# Antibody recognition of a Bacillaceae nucleotidyltransferase

Target nucleotidyltransferase: MIIPKNVNDQIVEISQKSPCIKKVVLFGSRAYGDNKERSDIDLAVFAPEISQREWAKFIELIDESLETLLKIDLVLWETAPEKLKEEIKKCHYVLYEK

Starting antibody Fv, with heavy (HC) and light (LC) chains each numbered sequentially: VH: QVQLQESGPGLVKPSETLSLTCTVSGGSINDYGYSWGWIRQPPGKGLEWIGSIDPLGNTSYNPSLKSRVTISVDTSKNQFSLKMNSMTAADTAVYYCARAHYGGFGADSEGGGNYFDYWGQGTLVTVSS VL: QSALTQPPSVSGAPGQRVAISCTGSSADSDDDITFHWYQQLPRTAPKLLIYGNSNRPSGVPDRFSGSQSGTSASLVITGLQPEDEADYFCQSSNFLDSPHVFGTGTKVTVL

Computed backbone of the complex, before any changes:
């Protein structure tokens, strides 16, 4: 399974309750399908109107709320390096879109 | 080879809920890299995407229809389904299910984006009192 | 989301060349927009004809070709055959927006 279903459902629920979040995509090894069971969950988050403080709160909420031992790596799309944006575009799964 | 077949009623009364099922054969609905969509076409008119679902159960909906559409998947039956509430005469259309290639945008023109490679034959749904 | 604009109809004699334009809105304009094309024969389901701007699935003749320029795309049919008489729809995919947007459709008539 690309990511555990309960983790997917929690990411979606938190995103729905966060008004500034427009889209969340999974990328990295789990999107390619060559992940290991303990691989990180890499998420790119699209939030063009989010403040730095709201972003920090979203990270904290994800950290505190998700029922998983896996590391969740969050990238804000709007500040991501262009090389990383190209990699994400090539291979990703859309988990949430407002 | 993958085949899709729509099933459901051909006649729906106004204000009732449409329920359609798409049965997938010759492949698995859980196959990596695909999503499963519903598209409709009013008689003599163009195509309108309704929504899509992936094997994780994540859905994406046309914003104009989102408030009254639910798409679900039953992996044990290799099926996905459409429910559309509050049907009106404007919803009379041929309804198609289709498989989409998933993801893949980039710097070149190869294989990018979500495109529908296999379609069901379609089922006409008439909304009539 | 507005449908992509296509001419309502084009026509040609057998053996001739026809082109179908597909024009998007400026809201979809970035270098990651991608176009696909579908052929729909009378009373049948659409069939994928071109994907990823210019790629032909197996079984599609090389007289069908697609191209993209900015927020616009073009489908070209050379050596027009009577069996090419059908409706043709473009579709765009855009990484930033998820809704799949279809074109208004073009009827190709073979004279």
């Amino acid at each position: 399974m690309i990511i555990p279903k309960n983790v997917n459902d929690q990411i979606v629920e938190i995103s729905q309750k966060s008004p500034c979040i427009k889209k969340v995509v999974l990328f990295g090894s789990r999107a390619y399908g060559d992940n290991k069971e303990r691989s990180d969950i890499d998420l790119a988050v699209f939030a063009p109107e989010i403040s730095q403080r709201e972003w920090a709160k979203f990270i904290e909420l994800i950290d505190e709320s998700l029922e998983t031992l896996l590391k969740i790596d969050l990238v804000l799309w709007e500040t991501a390096p262009e090389k990383l944006k190209e990699e994400i575009k090539k291979c990703h799964y859309v988990l949430y879109e407002k | 080879q993958v085949q899709l077949q729509e099933s459901g009623p051909g006649l729906v009364k106004p204000s009732e809920t449409l329920s359609l099922t798409c049965t997938v054969s010759g492949g698995s609905i859980n196959d990596y890299g695909y999503s499963w969509g519903w598209i409709r076409q009013p008689p003599g008119k163009g195509l309108e995407w309704i929504g899509s679902i992936d094997p994780l159960g994540n859905t994406s909906y046309n914003p104009s229809l989102k408030s009254r559409v639910t798409i679900s998947v039953d992996t044990s039956k290799n099926q996905f389904s459409l429910k559309m509430n509050s049907m009106t005469a404007a919803d009379t259309a041929v309804y198609y299910c289709a498989r989409a290639h998933y993801g893949g945008f980039g710097a070149d023109s190869e294989g990018g984006g979500n495109y529908f490679d296999y379609w069901g034959q379609g089922t006409l749904v008439t909304v009539s009192s | 989301q507005s449908a992509l604009t296509q001419p309502p109809s084009v026509s040609g004699a057998p053996g001739q060349r026809v082109a179908i334009s597909c024009t998007g809105s400026s809201a979809d304009s970035d270098d990651d927009i991608t176009f696909h094309w579908y052929q729909q024969l009378p009373r049948t389901a659409p069939k994928l004809l071109i994907y990823g701007n210019s790629n032909r699935p197996s079984g599609v003749p090389d007289r069908f070709s697609g191209s993209q320029s900015g927020t616009s795309a073009s489908l070209v049919i050379t050596g027009l055959q009577p069996e090419d008489e059908a409706d043709y729809f473009c579709q765009s995919s855009n990484f930033l927006d998820s809704p799949h947007v279809f074109g208004t459709g073009t009827k190709v008539t073979v004279l």

All structures and outcomes here are computed predictions, and none comes from a laboratory measurement.

## Design 1: HC S60Y

Per the model, HC S60Y probably impairs recognition of the target. HC Ser60, in CDR-H2, only grazes target Glu97. The tyrosine variant cannot be placed reliably, so the cause is unclear, though a rigid ring may fit this spot poorly. The starting antibody remains the working design.

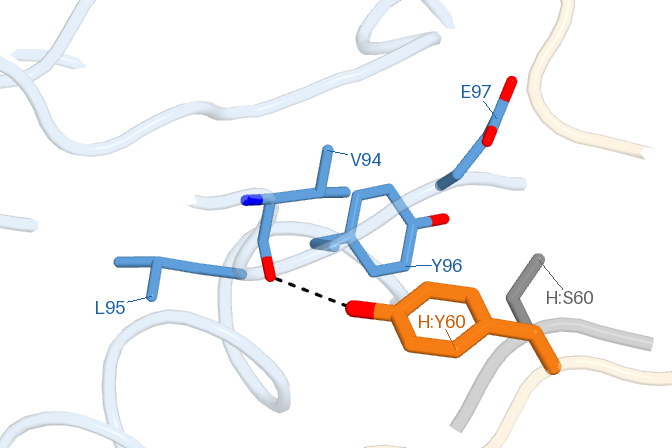
HC S60Y near target Val94, Leu95, Tyr96 and Glu97, with the old side chain gray, the new one orange and target residues blue. Throughout, dashed lines are the polar contacts of just the one model drawn; the description keeps to bonds found in a majority of the models.

## Design 2: LC F95T

The predicted affinity of the LC F95T variant comes out behind the working design's. LC Phe95, in CDR-L3, nestles against target Phe46, Trp77, Ile88, Lys89 and His92, while its backbone hydrogen-bonds to Lys23. The variant's placement is uncertain, but small, polar threonine presumably cannot cover this largely hydrophobic patch. Phenylalanine stays.

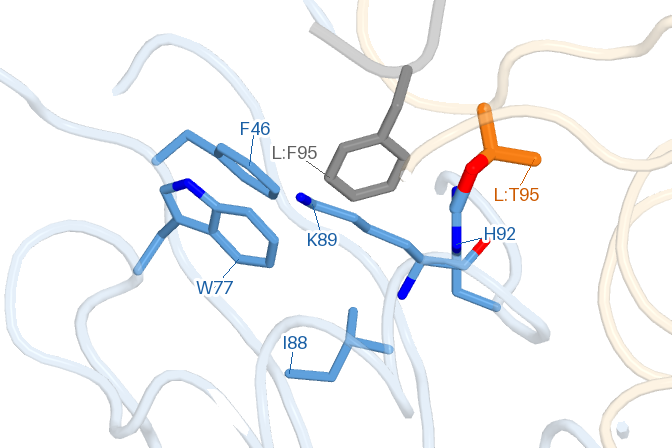
LC F95T with target Phe46, Trp77, Ile88, Lys89 and His92.

## Design 3: HC Y102M, HC G104W and LC S98H

Against the working design, the variant with HC Y102M, HC G104W and LC S98H loses on predicted affinity. In CDR-H3, HC Tyr102 rests on target Tyr93 and hydrogen-bonds to the Val94 backbone, while HC Gly104 skims target Lys89, Lys90 and His92. LC Ser98 hydrogen-bonds to target Glu97. Lost hydrogen bonds or crowding by tryptophan could be responsible, but no dependable structure emerges and the effects cannot be separated. All three changes are dropped.

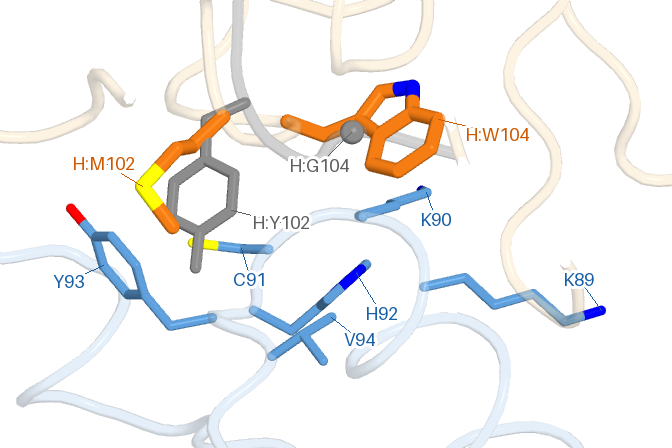
HC G104W and HC Y102M beside target residues Lys89 through Val94.

## Design 4: LC F95I

In this binder, LC F95I is predicted to reduce binding. Isoleucine keeps the position hydrophobic, yet its arrangement on the target is unresolved. Alongside the threonine result, this suggests that the patch around target Phe46 and Trp77 needs the reach and flat face of a ring. The change is rejected.

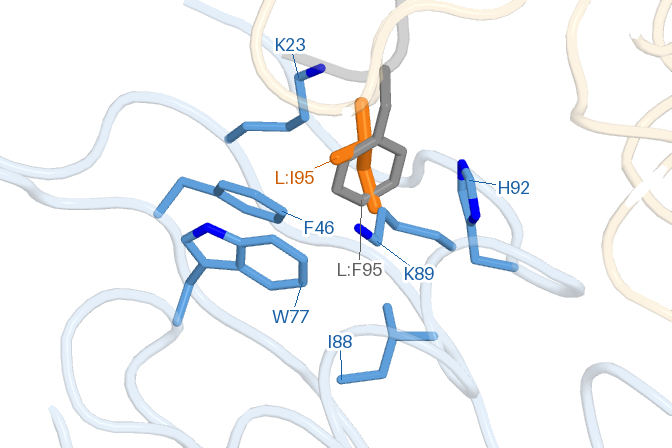
LC F95I with target Lys23, Phe46, Trp77, Ile88, Lys89 and His92.

## Design 5: HC F105A

Taken on its own, HC F105A appears binding-neutral in the model. HC Phe105, in CDR-H3, leans on target Lys89 and His92 and forms a backbone-to-backbone hydrogen bond with Lys89. Alanine could retain that bond, so the ring may matter little at this stage, but the variant's placement is too uncertain to tell. The working design keeps phenylalanine.

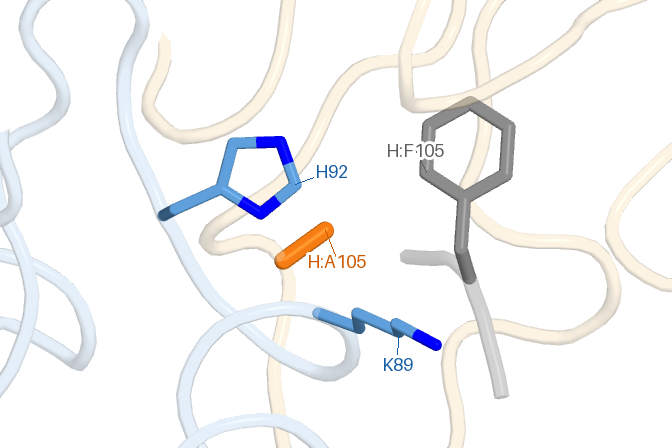
HC F105A, overlaid on the earlier design's pose, beside target Lys89 and His92.

## Design 6: HC S60R

Per the model, HC S60R probably enhances recognition of the target. Where serine grazes only target Glu97, arginine brushes Val94 as well, and the LC Leu96 backbone gains a hydrogen bond to target Lys23. Such light contacts explain little, although a flexible, positive side chain plausibly suits the acidic Glu97 better than serine or tyrosine does. HC Arg60 enters the working design.

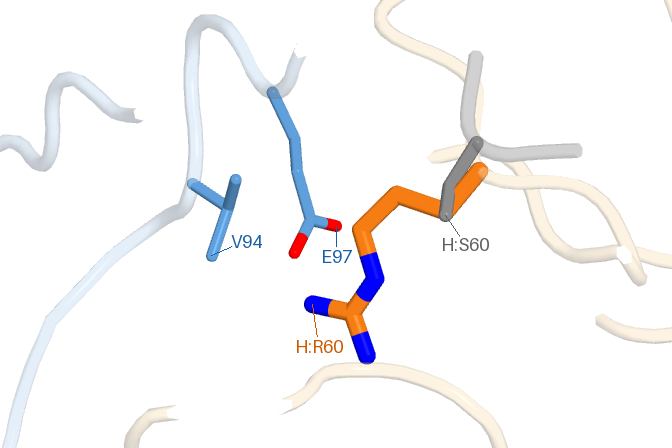
HC S60R near target Val94 and Glu97.

## Design 7: HC N58G, HC F105I and LC S29T

The predicted affinity of the variant with HC N58G, HC F105I and LC S29T comes out far behind the working design's. HC Asn58, in CDR-H2, hydrogen-bonds to target Asn8 and lies against Leu95, using a side chain that glycine lacks. HC Phe105 contacts target Lys89 and His92, whereas LC Ser29 has no lasting partner. Losing the asparagine is a plausible cause, but the changes come together and give no trustworthy structure. None is kept.

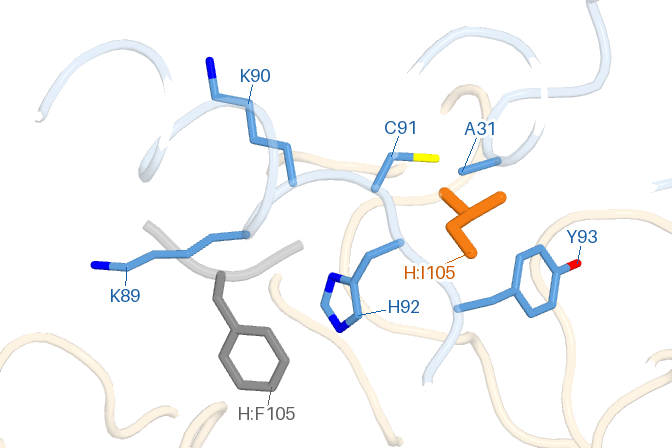
HC F105I, overlaid on the earlier design's pose, with target Ala31 and Lys89 through Tyr93.

## Design 8: HC Y32E

Against the working design, the HC Y32E variant wins on predicted affinity. HC Tyr32, in CDR-H1, lies against target Ile2, Tyr32 and Gly33. Glutamate instead settles against target Met1 and Ile2 and hydrogen-bonds to their backbone. This polar grip on the target's N-terminus seems to outweigh the loss of the ring and of the bond between LC Leu96 and target Lys23. The change is carried forward.

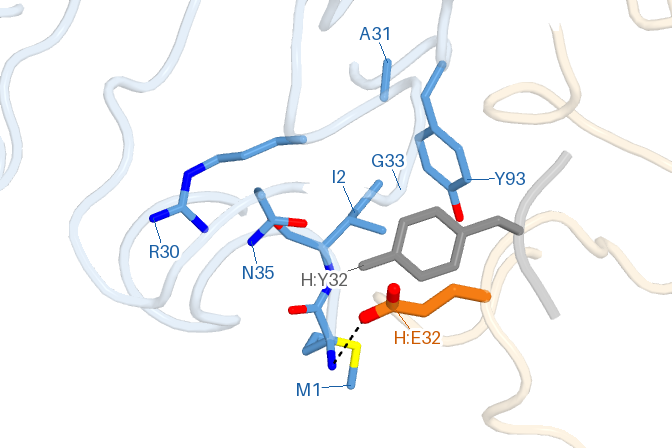
HC Y32E with target Met1, Ile2, Arg30, Ala31, Gly33, Asn35 and Tyr93.

## Design 9: HC G103T, HC G106W and LC F95M

In this binder, combining HC G103T, HC G106W and LC F95M is predicted to reduce binding. Neither CDR-H3 glycine has a persistent contact, and of their replacements only HC Trp106 reaches the target, grazing Lys90. LC Met95 contacts target Lys89 and His92 but gives up phenylalanine's hold on Phe46, Trp77 and Lys23. LC Asp32 also loses its salt bridge to target Lys89, though HC Gly104 gains a backbone bond to target His92. The vacated aromatic patch fits the earlier losses at LC 95, without proving the cause. The set is discarded.

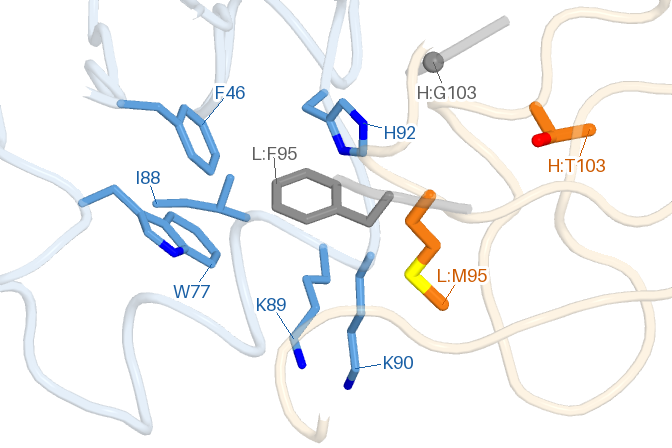
LC F95M and HC G103T with target Phe46, Trp77, Ile88, Lys89, Lys90 and His92.

## Design 10: HC D54N, HC Y102H and LC D97S

Taken together, HC D54N, HC Y102H and LC D97S appear to favor binding in the model. HC Asp54 hydrogen-bonds to target Tyr93, whereas asparagine only skims Tyr93 and Val94. HC His102 keeps a ring against target Tyr93, with its hydrogen bond going to the backbone of His92 instead of Val94. LC Ser97 gives up aspartate's faint contacts with target Lys23 and Glu97.

Elsewhere, HC Glu32 gains a hydrogen bond to target Tyr93, HC Lys66 bonds to the target Lys98 backbone, and LC Asp30 meets target Trp77. Removing a negative charge near target Glu97 may help, but no change can be credited alone. All three join the working design.

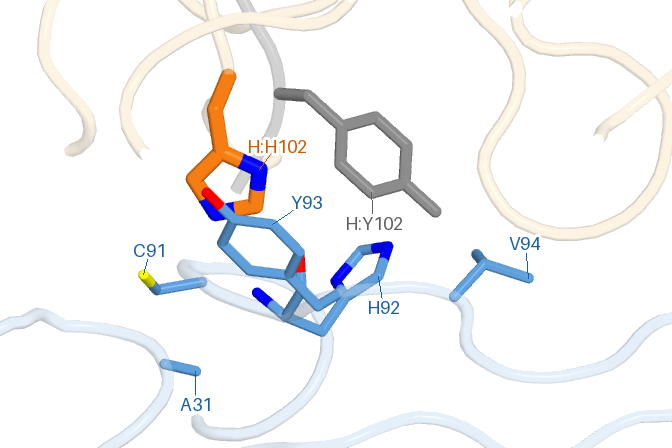
HC Y102H with target Ala31, Cys91, His92, Tyr93 and Val94.

## Design 11: HC E32Q

Per the model, HC E32Q probably leaves recognition of the target intact. Glutamine still rests against target Met1 and Ile2, but the hydrogen bonds to them and to Tyr93 disappear, as does the contact between HC Leu56 and target Ile3. The tie suggests that fitting against the N-terminus matters more than the charge or bonds seen in design 8. Glutamate is retained.

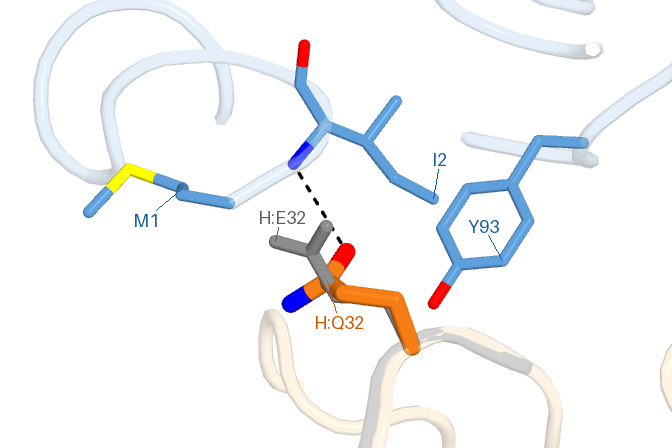
HC E32Q beside target Met1, Ile2 and Tyr93.

## Design 12: HC G103I

The predicted affinity of the HC G103I variant comes out ahead of the working design's. Glycine merely brushes target Lys90. Isoleucine presses against Lys90 and His92 and forms a backbone-to-backbone hydrogen bond with His92, which loses its bond to HC His102. HC Phe105 also gains contact with target Tyr32 and Gly33. The branched hydrocarbon probably adds buried surface and steadies the loop, which the similarly branched but polar threonine showed no sign of doing in design 9. The change is adopted.

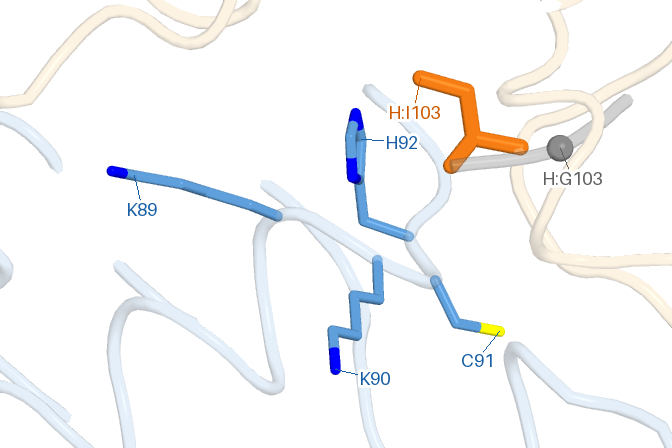
HC G103I with target Lys89, Lys90, Cys91 and His92.

## Design 13: HC N58E

Against the working design, the HC N58E variant loses heavily on predicted affinity. Glutamate keeps the contact with target Leu95 but not the hydrogen bond to Asn8. HC Leu56 shifts from target Asn8 toward Tyr93, and HC Glu32 lets go of target Met1. New contacts from HC Phe105 to target Lys89 and Lys90 do not compensate. Asparagine's short, neutral amide, which can both donate and accept hydrogen bonds, seems to hold this side of the interface in register, and it stays.

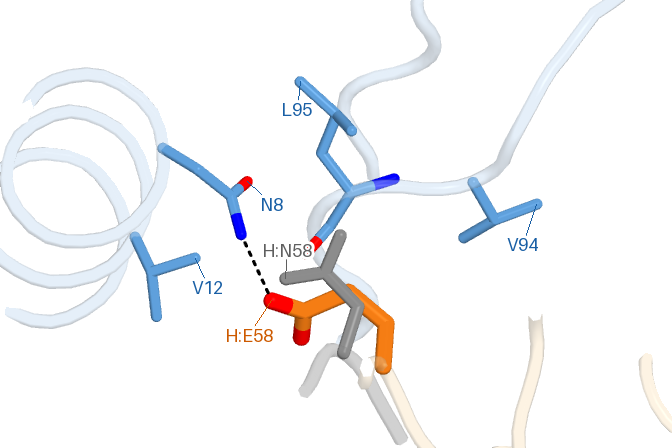
HC N58E with target Asn8, Val12, Val94 and Leu95.

## Design 14: LC S93G

In this binder, LC S93G is predicted to reduce binding. Neither residue at this CDR-L3 position touches the target consistently. Yet HC Glu32 loses its hold on target Met1 and its bond to Ile2, while HC Pro55 and Leu56 move against target Tyr93. The effect is presumably indirect, perhaps through a more flexible loop. Serine is kept.

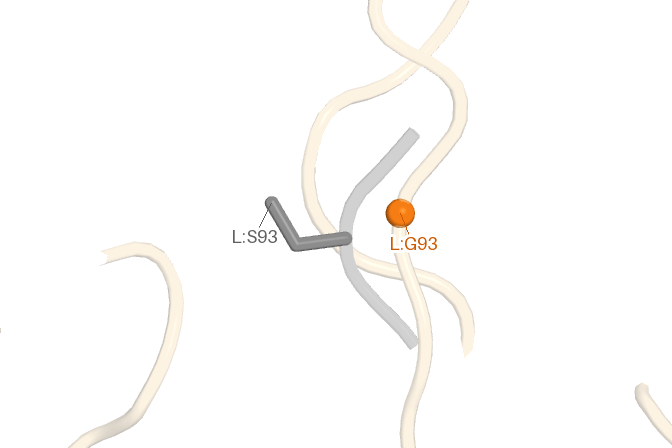
LC S93G, with no target residue close enough to be drawn.

## Design 15: HC N58G, HC I103G and HC A107F

Taken together, HC N58G, HC I103G and HC A107F appear to disfavor binding strongly in the model. HC Gly58 lacks the bond to target Asn8 and only skims Val94 and Leu95. HC Gly103 trades isoleucine's close fit on target Lys90 and His92 for glancing contact with Lys90 and Cys91. Like alanine, HC Phe107 finds no stable partner, and HC Glu32 again releases target Met1. Designs 12 and 13 suggest that both glycines contribute to the loss. The changes are rejected.

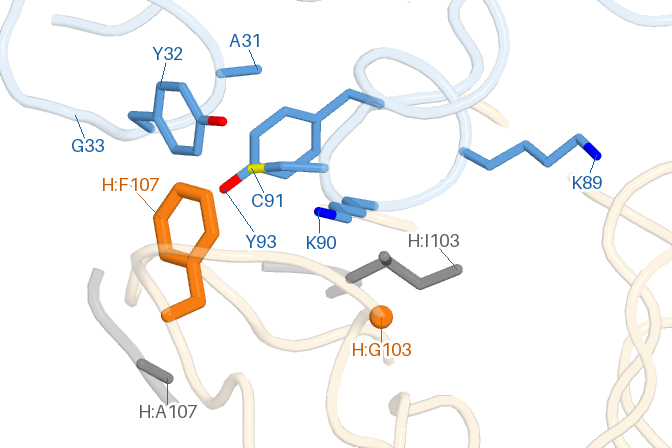
HC I103G and HC A107F with target Ala31, Tyr32, Gly33, Lys89, Lys90, Cys91 and Tyr93.

## What the target wants from a binder

Design 12 is the best overall, with a confidently modelled interface and predicted binding far better than the starting antibody's. It carries HC Y32E, D54N, S60R, Y102H and G103I, plus LC D97S.

Final sequence: VH: QVQLQESGPGLVKPSETLSLTCTVSGGSINDEGYSWGWIRQPPGKGLEWIGSINPLGNTRYNPSLKSRVTISVDTSKNQFSLKMNSMTAADTAVYYCARAHHIGFGADSEGGGNYFDYWGQGTLVTVSS VL: QSALTQPPSVSGAPGQRVAISCTGSSADSDDDITFHWYQQLPRTAPKLLIYGNSNRPSGVPDRFSGSQSGTSASLVITGLQPEDEADYFCQSSNFLSSPHVFGTGTKVTVL

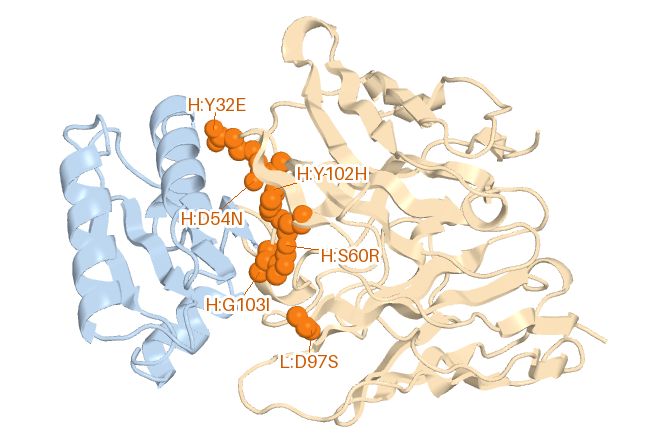
The whole final complex, with the target pale blue, the binder pale orange and side chains that differ from the start as orange spheres.

The predictions favor an aromatic ring at LC 95, against target Phe46, Trp77 and Ile88, and a short, neutral amide at HC 58, bonded to target Asn8. They favor a branched hydrophobic residue at HC 103, against target Lys90 and His92, and glutamate or glutamine at HC 32, beside target Met1 and Ile2. At HC 60 they prefer arginine, which in the final model forms a salt bridge with target Glu97 despite the nearby positive charge of Lys23.

Further modelled support, less directly tested, comes from the rings of HC His102 and Phe105 on target Tyr93, and from salt bridges joining LC Asp30 and Asp32 to target Lys85 and Lys89, respectively.

The predictions argue against threonine or isoleucine at LC 95, tyrosine at HC 60, and replacing HC Asn58 with glutamate or, less cleanly, glycine. They also disfavor glycine at LC 93, where a residue with no lasting target contact still appears to support the fit.